# Sequence changes in a minibinder against a HigA family antidote protein

The target is an addiction module antidote protein of the HigA family, from an unclassified Stenotrophomonas.

Target sequence: MNSRVHPKSTRRAPVTPPRSKQLLPPHPGDILSEDFMRPLKLSGRALACAIGVSPTRIATIASGKAAITADTAIRLGRYFDTSPWFWMNLQVRFDLESAQVQASETAGRILRYDSRGLPTW

Starting binder sequence: MSEEEERERRRRIYIEILERLARRWKDYPGGLEFLLEFLEEVRPILEEGPGNEGVVEEVEELIREIASQ

Predicted starting complex, target first:
């Protein structure tokens, strides 16, 4: 095992006690910046130019402040030889798991559909 | 740079990307499956040219080894 897999040295602001089984996947912007742009030595401006979007668009995605849209996923997939689904699935996984952490109590209060209350034909 | 040298450089870069992803994703449920899907998507890049028929299987073994740590 590589010793660089212990990210505890990057701790800045411990806040709530960790839930031992609750992990979030990386933000899609972190994947774009750290696992594609950095190894390929691509600046945000160079990537933006290559796929025809604004540099601000790339910067907000890479910093985790904006989601990868379907249009951007198509452009990234074309440029990086992935499918657009690679990028969309990263975004969907992050969004769903983040929302489940925050909404688990609220979702538990939603009653299931009950067909007995609906007219039948 | 020759066409074959460019293909080799590109292959090496994507292997690095896959290794980085494996280390970042090893603790996330379903992360290995997602990464193996990406490996399959980039198979044409990794296997391009003669002599590279086993590269994807070697990378898969590496990814699984990292994920098991």

All structures and binding outcomes here are predictions from modeled complexes, not measurements.

## Helix 1 and helix 2 at the interface

The R23→N mutant looks, by prediction, like a better binder than the starting design. Neither arginine nor asparagine at this helix 1 position keeps contact with the target, so any effect is probably indirect. Binder E16 gains packing against target P39, binder R20 against target D35 and binder W25 against target P25, while binder F34 leaves target N89. The change is carried forward.

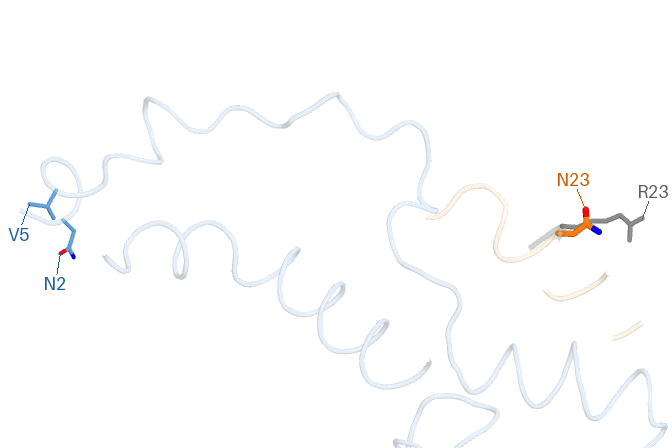
R23→N, with the old side chain in gray, the new one in orange and target residues N2 and V5 in blue. Dashes in these pictures mark polar contacts in a single prediction; the discussion ignores those that don't recur across predictions.

With E41→D, the binder is expected to bind less tightly than the best design so far. The helix 2 glutamate lies against target T82 and S83 and hydrogen bonds to the backbone and side chain of that serine. Aspartate keeps the charge but only grazes target D81, T82 and S83. Being one methylene shorter, it probably reaches the serine less easily. E41 stays.

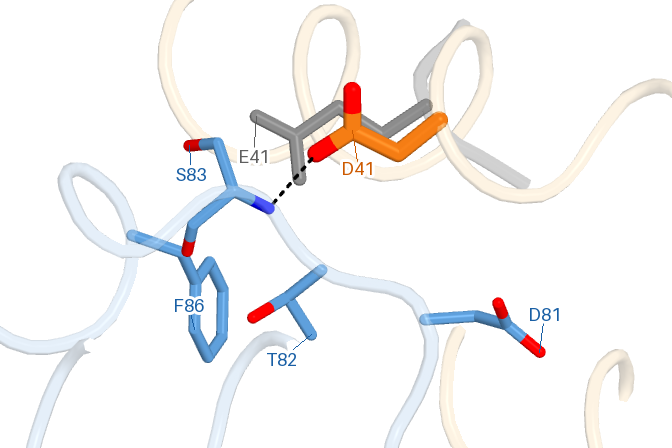
E41→D beside target D81, T82, S83 and F86.

Once W25→R is introduced, the binder is predicted to hold the target much more loosely. The tryptophan, at the end of helix 1, rests against target P25, P26, I31, L90 and R93. Arginine gives up this packing and puts a positive charge near target R93. New contacts elsewhere, including a salt bridge from binder R24 to target D30, apparently cannot replace a broad ring on this largely nonpolar patch. W25 is retained.

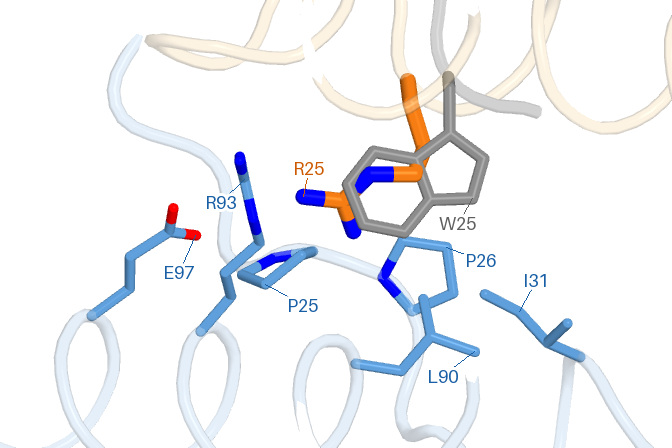
W25→R among target P25, P26, I31, L90, R93 and E97.

Once L36→F + E41→D is made, the modeled interaction is weakened. Position 36, on helix 2, has no lasting target contact with either side chain. The aspartate keeps a hydrogen bond to the backbone of target S83, but loses the side-chain bond and the packing on target T82 and S83. The outcome resembles that of E41→D alone, so the phenylalanine offers no evident rescue. Neither change is kept.

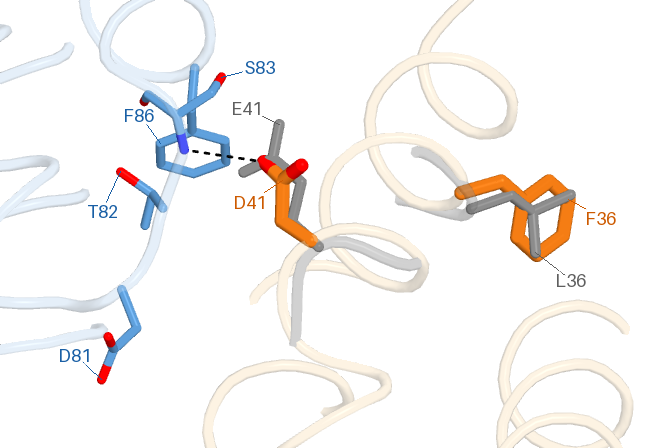
L36→F + E41→D, with target D81, T82, S83 and F86.

## Helix 3

The E61→R mutant looks like a worse binder in the model than the best design so far. Neither residue at this helix 3 position engages the target. Even so, binder I17 loses target P39, binder F38 loses target F36, and binder E41 loses its bond to the backbone of target S83. The contacts do not explain how the charge reversal produces these losses. The change is dropped.

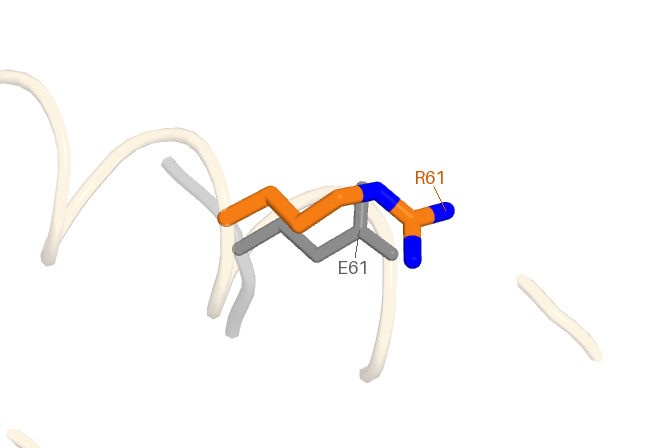
E61→R, with no target residue near enough to be drawn.

## Helices 1 and 2 and their connecting loop

With L21→I + R24→N, the binder is expected to bind far less tightly. Both original helix 1 residues lean on target D35, and binder R24 also forms a salt bridge with it and touches target P26. The mutant cannot be placed reliably on the target, so its contacts are unknown. Loss of the charge pair is a plausible cause, although the isoleucine may contribute. Both changes are discarded.

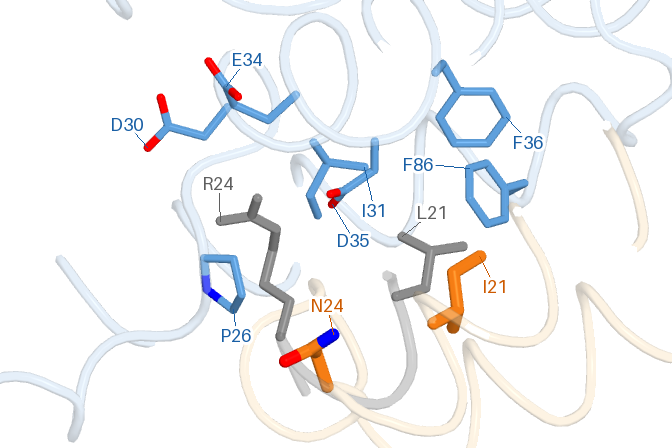
L21→I + R24→N laid onto the earlier design's pose, near target P26, I31, D35 and F36.

Once D27→Y + I45→G is introduced, the binder is predicted to bind more loosely. In the loop, D27 only brushes target R19, and tyrosine finds no stable partner. On helix 2, glycine removes the packing of I45 against target D81 and may also destabilize the helix. Some packing on target F36 and P39 disappears too. The two effects cannot be separated, and neither change is kept.

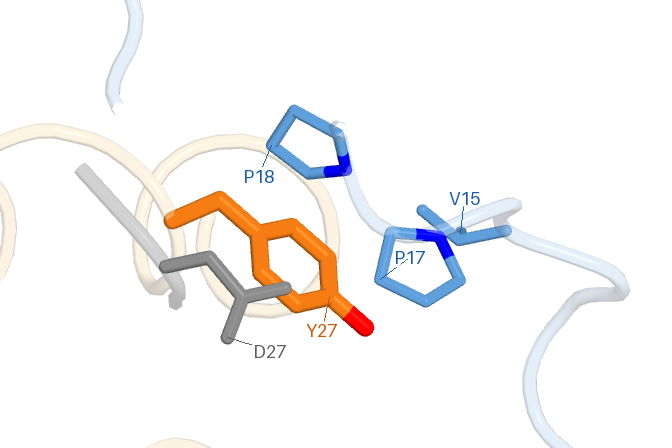
D27→Y near target V15, P17 and P18, with the old binder laid onto the new pose.

Once E16→T + E41→M is made, the computed interaction is undermined. Threonine on helix 1 loses the glutamate's contact with target P39. Methionine settles against target F86, giving up the packing on target T82 and S83 and the hydrogen bonds to the serine, which its side chain is ill suited to replace. This fits a preference for glutamate at position 41, though position 16 may share the cost. The pair is set aside.

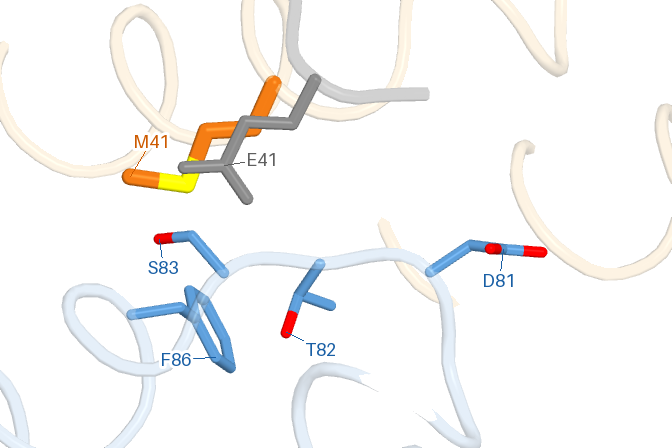
E41→M beside target D81, T82, S83 and F86.

The D27→H + Y28→M mutant is predicted to be a much worse binder than the best design so far. Loop residue Y28 lies along target L23, L24, P25 and P26 and hydrogen bonds to the backbone of target L24. Methionine retains only target P25, and the histidine makes no persistent contact. Losing the ring and its hydroxyl is the likelier cause, but it is not isolated. The loop stays as it was.

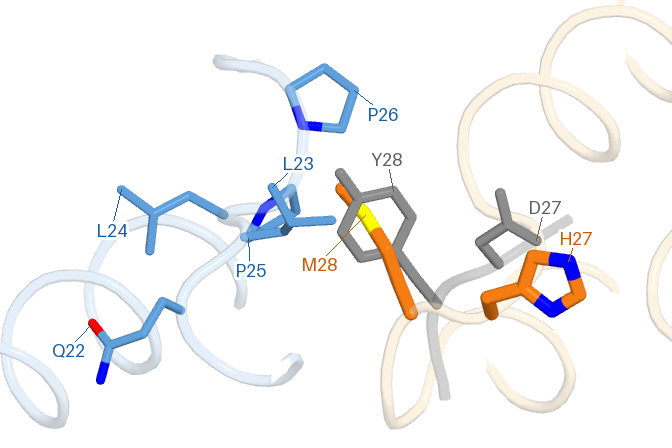
D27→H + Y28→M along target Q22, L23, L24, P25 and P26.

With R24→I, binding is expected to be far weaker. The arginine packs against target P26 and D35 and pairs with the aspartate's charge, whereas the mutant has no dependable bound arrangement. This single change shows that position 24 matters by itself. Isoleucine, like the earlier asparagine, is short and uncharged, suggesting a need for reach and positive charge. R24 stays.

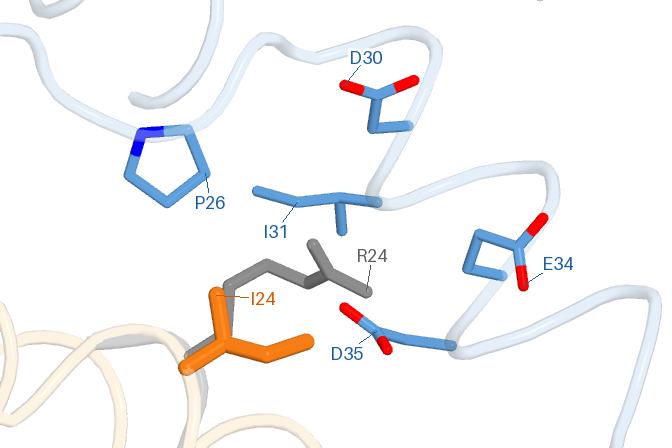
R24→I laid onto the earlier design's pose, with target P26, D30, I31, E34 and D35.

Once E16→D + F34→W is introduced, the binder is predicted to hold the target far more loosely. On helix 2, F34 sits against target F86 and L90, while tryptophan leaves F86 and meets target N89, L90 and R93. The aspartate loses target P39, and binder I17 and R20 also lose packing. The larger ring may disturb how the helices sit, but either change could be responsible. Neither is retained.

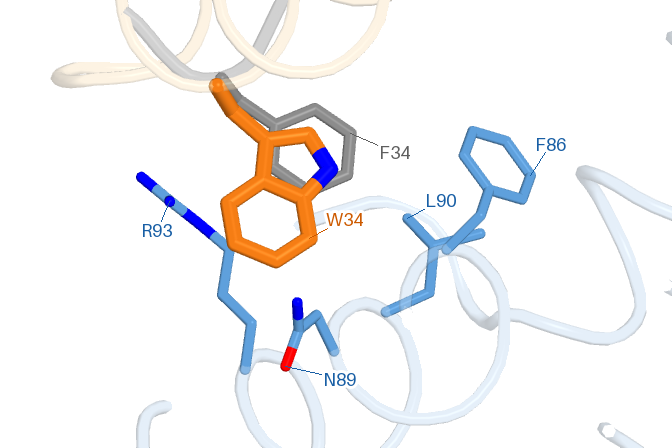
F34→W among target F86, N89, L90 and R93, with the old binder laid onto the new pose.

Once I13→L + W25→E is made, the modeled interaction is severely undermined. Leucine on helix 1 touches target L40 just as isoleucine does. The glutamate forms a salt bridge with target R93 but, of the tryptophan's packing, keeps only target P26. Since both charges fare badly at position 25, nonpolar coverage seems to matter more there than charge pairing. Both changes are dropped.

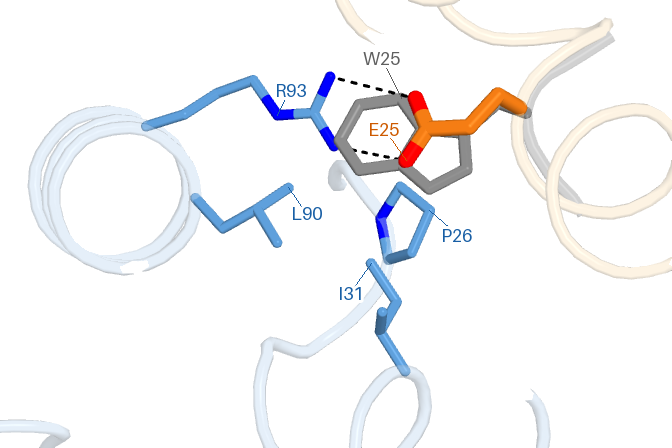
W25→E with target P26, I31, L90 and R93, the old binder laid onto the new pose.

The L35→P + E37→Q mutant looks, by prediction, like a far better binder than the best design so far. Both positions lie on helix 2. Position 35 makes no sustained target contact before or after, while glutamine packs against target F86, which the glutamate does not. Binder Y14 gains a hydrogen bond to target D81, binder Y28 reaches target E97, and binder E33 forms a salt bridge with target R93. In exchange, binder W25 leaves target R93 and binder F34 leaves target F86.

A neutral amide may suit the aromatic surface better than a carboxylate, and proline, which usually strains a helix, may adjust how this one sits. Neither change is tested alone, and both are carried forward alongside R23→N.

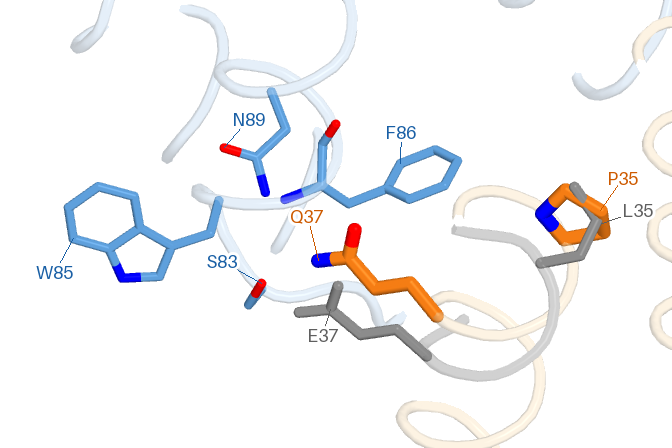
L35→P + E37→Q, with target S83, W85, F86 and N89.

With E16→K + Y28→L, the binder is expected to bind much less tightly than this new best design. Y28 now lies against target P25, R93 and E97 and hydrogen bonds to the last of these, while leucine reaches only target P26. The lysine loses target P39, and other helix 1 contacts with target D35 and D81 lapse. As with methionine, an aliphatic side chain seems a poor substitute for tyrosine, though both mutants carry a second change. The pair is discarded.

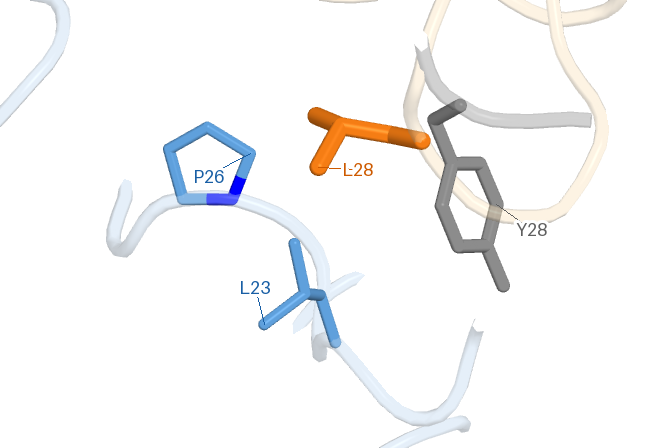
Y28→L near target L23 and P26, with the old binder laid onto the new pose.

Once L21→Y + E41→K is introduced, predicted binding is far looser. L21 contacts target D35 and F36, whereas the bulkier tyrosine meets target F86. Lysine keeps target T82 but loses the hydrogen bonds to target S83, which it cannot accept. The whole binder shifts, with binder R24 losing packing on target D35 and binder W25 on target I31. Bulk and charge reversal may both contribute, and neither change is kept.

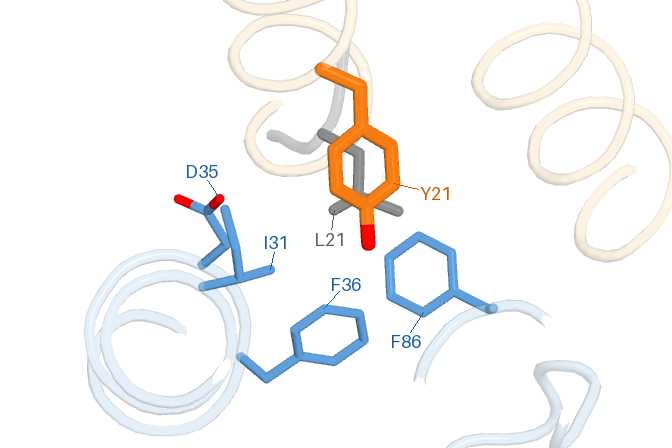
L21→Y among target I31, D35, F36 and F86.

## The surface around target P39, L40 and D81

Once Y14→V + E16→V is made, the computed interaction is about as strong as in the best design so far. On helix 1, valine 14 loses the tyrosine's packing and hydrogen bond with target D81, while valine 16 maintains contact with target P39. Binder R20 gains salt bridges to target E34 and D35, which may offset the loss. With no clear gain, the pair is not adopted.

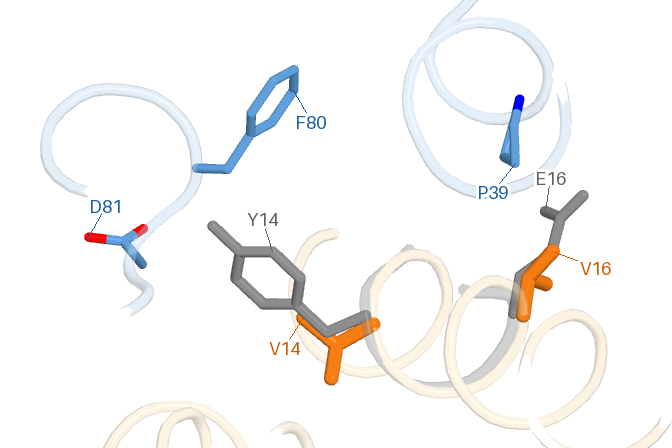
Y14→V + E16→V, with target P39, F80 and D81.

The I13→E + V42→E mutant looks like a far worse binder in the model. I13 on helix 1 rests against target L40, and V42 on helix 2 skims target D81. No trustworthy placement emerges for the mutant. A carboxylate facing a leucine and another near an aspartate could both be unfavorable, but no new contacts are available to confirm this. Both changes are dropped.

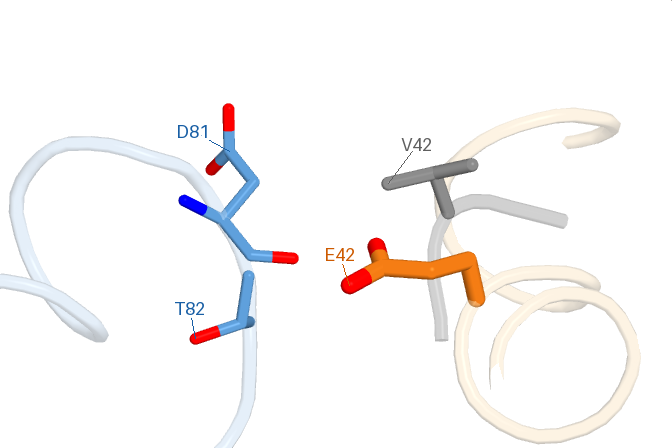
V42→E laid onto the earlier design's pose, beside target D81 and T82.

With I17→L, the binder is expected to bind less tightly. This helix 1 residue keeps target F36 and P39 but trades target D35 for L40. Meanwhile binder I13 loses target L40, binder E16 loses target P39, and binder Y28 loses its packing on target E97. The two side chains are isomers, so shape probably accounts for the difference. I17 stays.

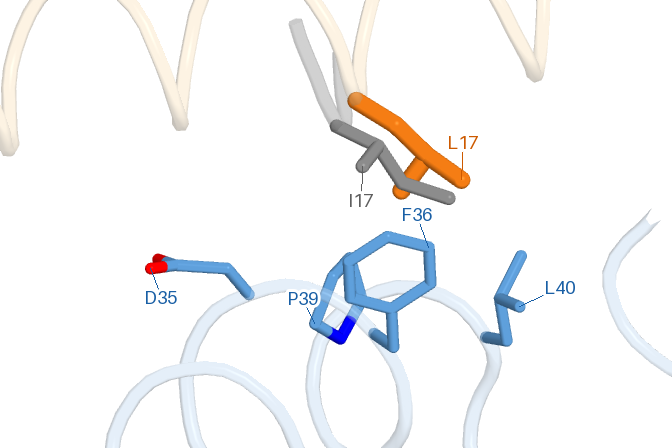
I17→L among target D35, F36, P39 and L40.

## The whole interface

The best design overall carries R23→N + L35→P + E37→Q. It is predicted to bind far better than the starting design, and its interface is modeled with confidence.

Final binder sequence: MSEEEERERRRRIYIEILERLANRWKDYPGGLEFPLQFLEEVRPILEEGPGNEGVVEEVEELIREIASQ

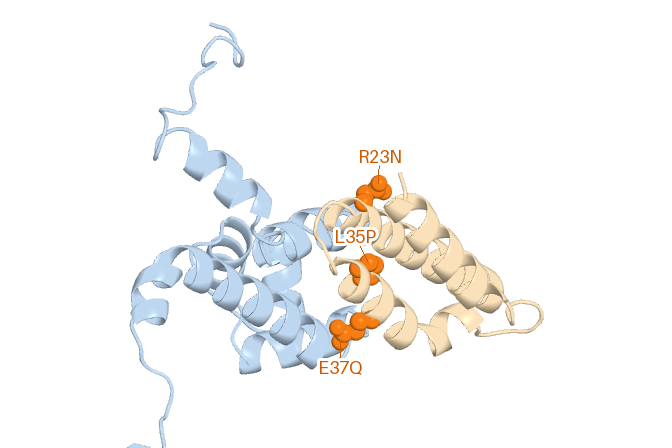
The final complex, with the target in pale blue, the binder in pale orange and the side chains that differ from the start as orange spheres.

The predictions favor a binder that covers the target's nonpolar patches and reaches the polar groups beside them. Single changes give the clearest support to four binder residues: a broad aromatic W25 over target P25, P26, I31 and L90; a long, positive R24 at target D35; a β-branched I17 at target F36 and P39; and an E41 long enough to hydrogen bond with target S83. Paired changes suggest, less firmly, keeping binder Y28 and F34 as aromatic contacts and binder I13, L21 and I45 as aliphatic ones.

The models also favor N23, and P35 together with Q37, although binder positions 23 and 35 have no steady contact with the target. Binder E33 pairs with target R93, and binder F38 packs against target F36, T82 and F86, but neither is varied. Binder positions 14 and 16 tolerate valine together. The predictions argue against a charge at binder position 25, a short neutral residue at 24, an aliphatic residue at 28, a shorter, nonpolar or positive residue at 41, acids at 13 and 42 together, and arginine at 61, even though it lies away from the interface.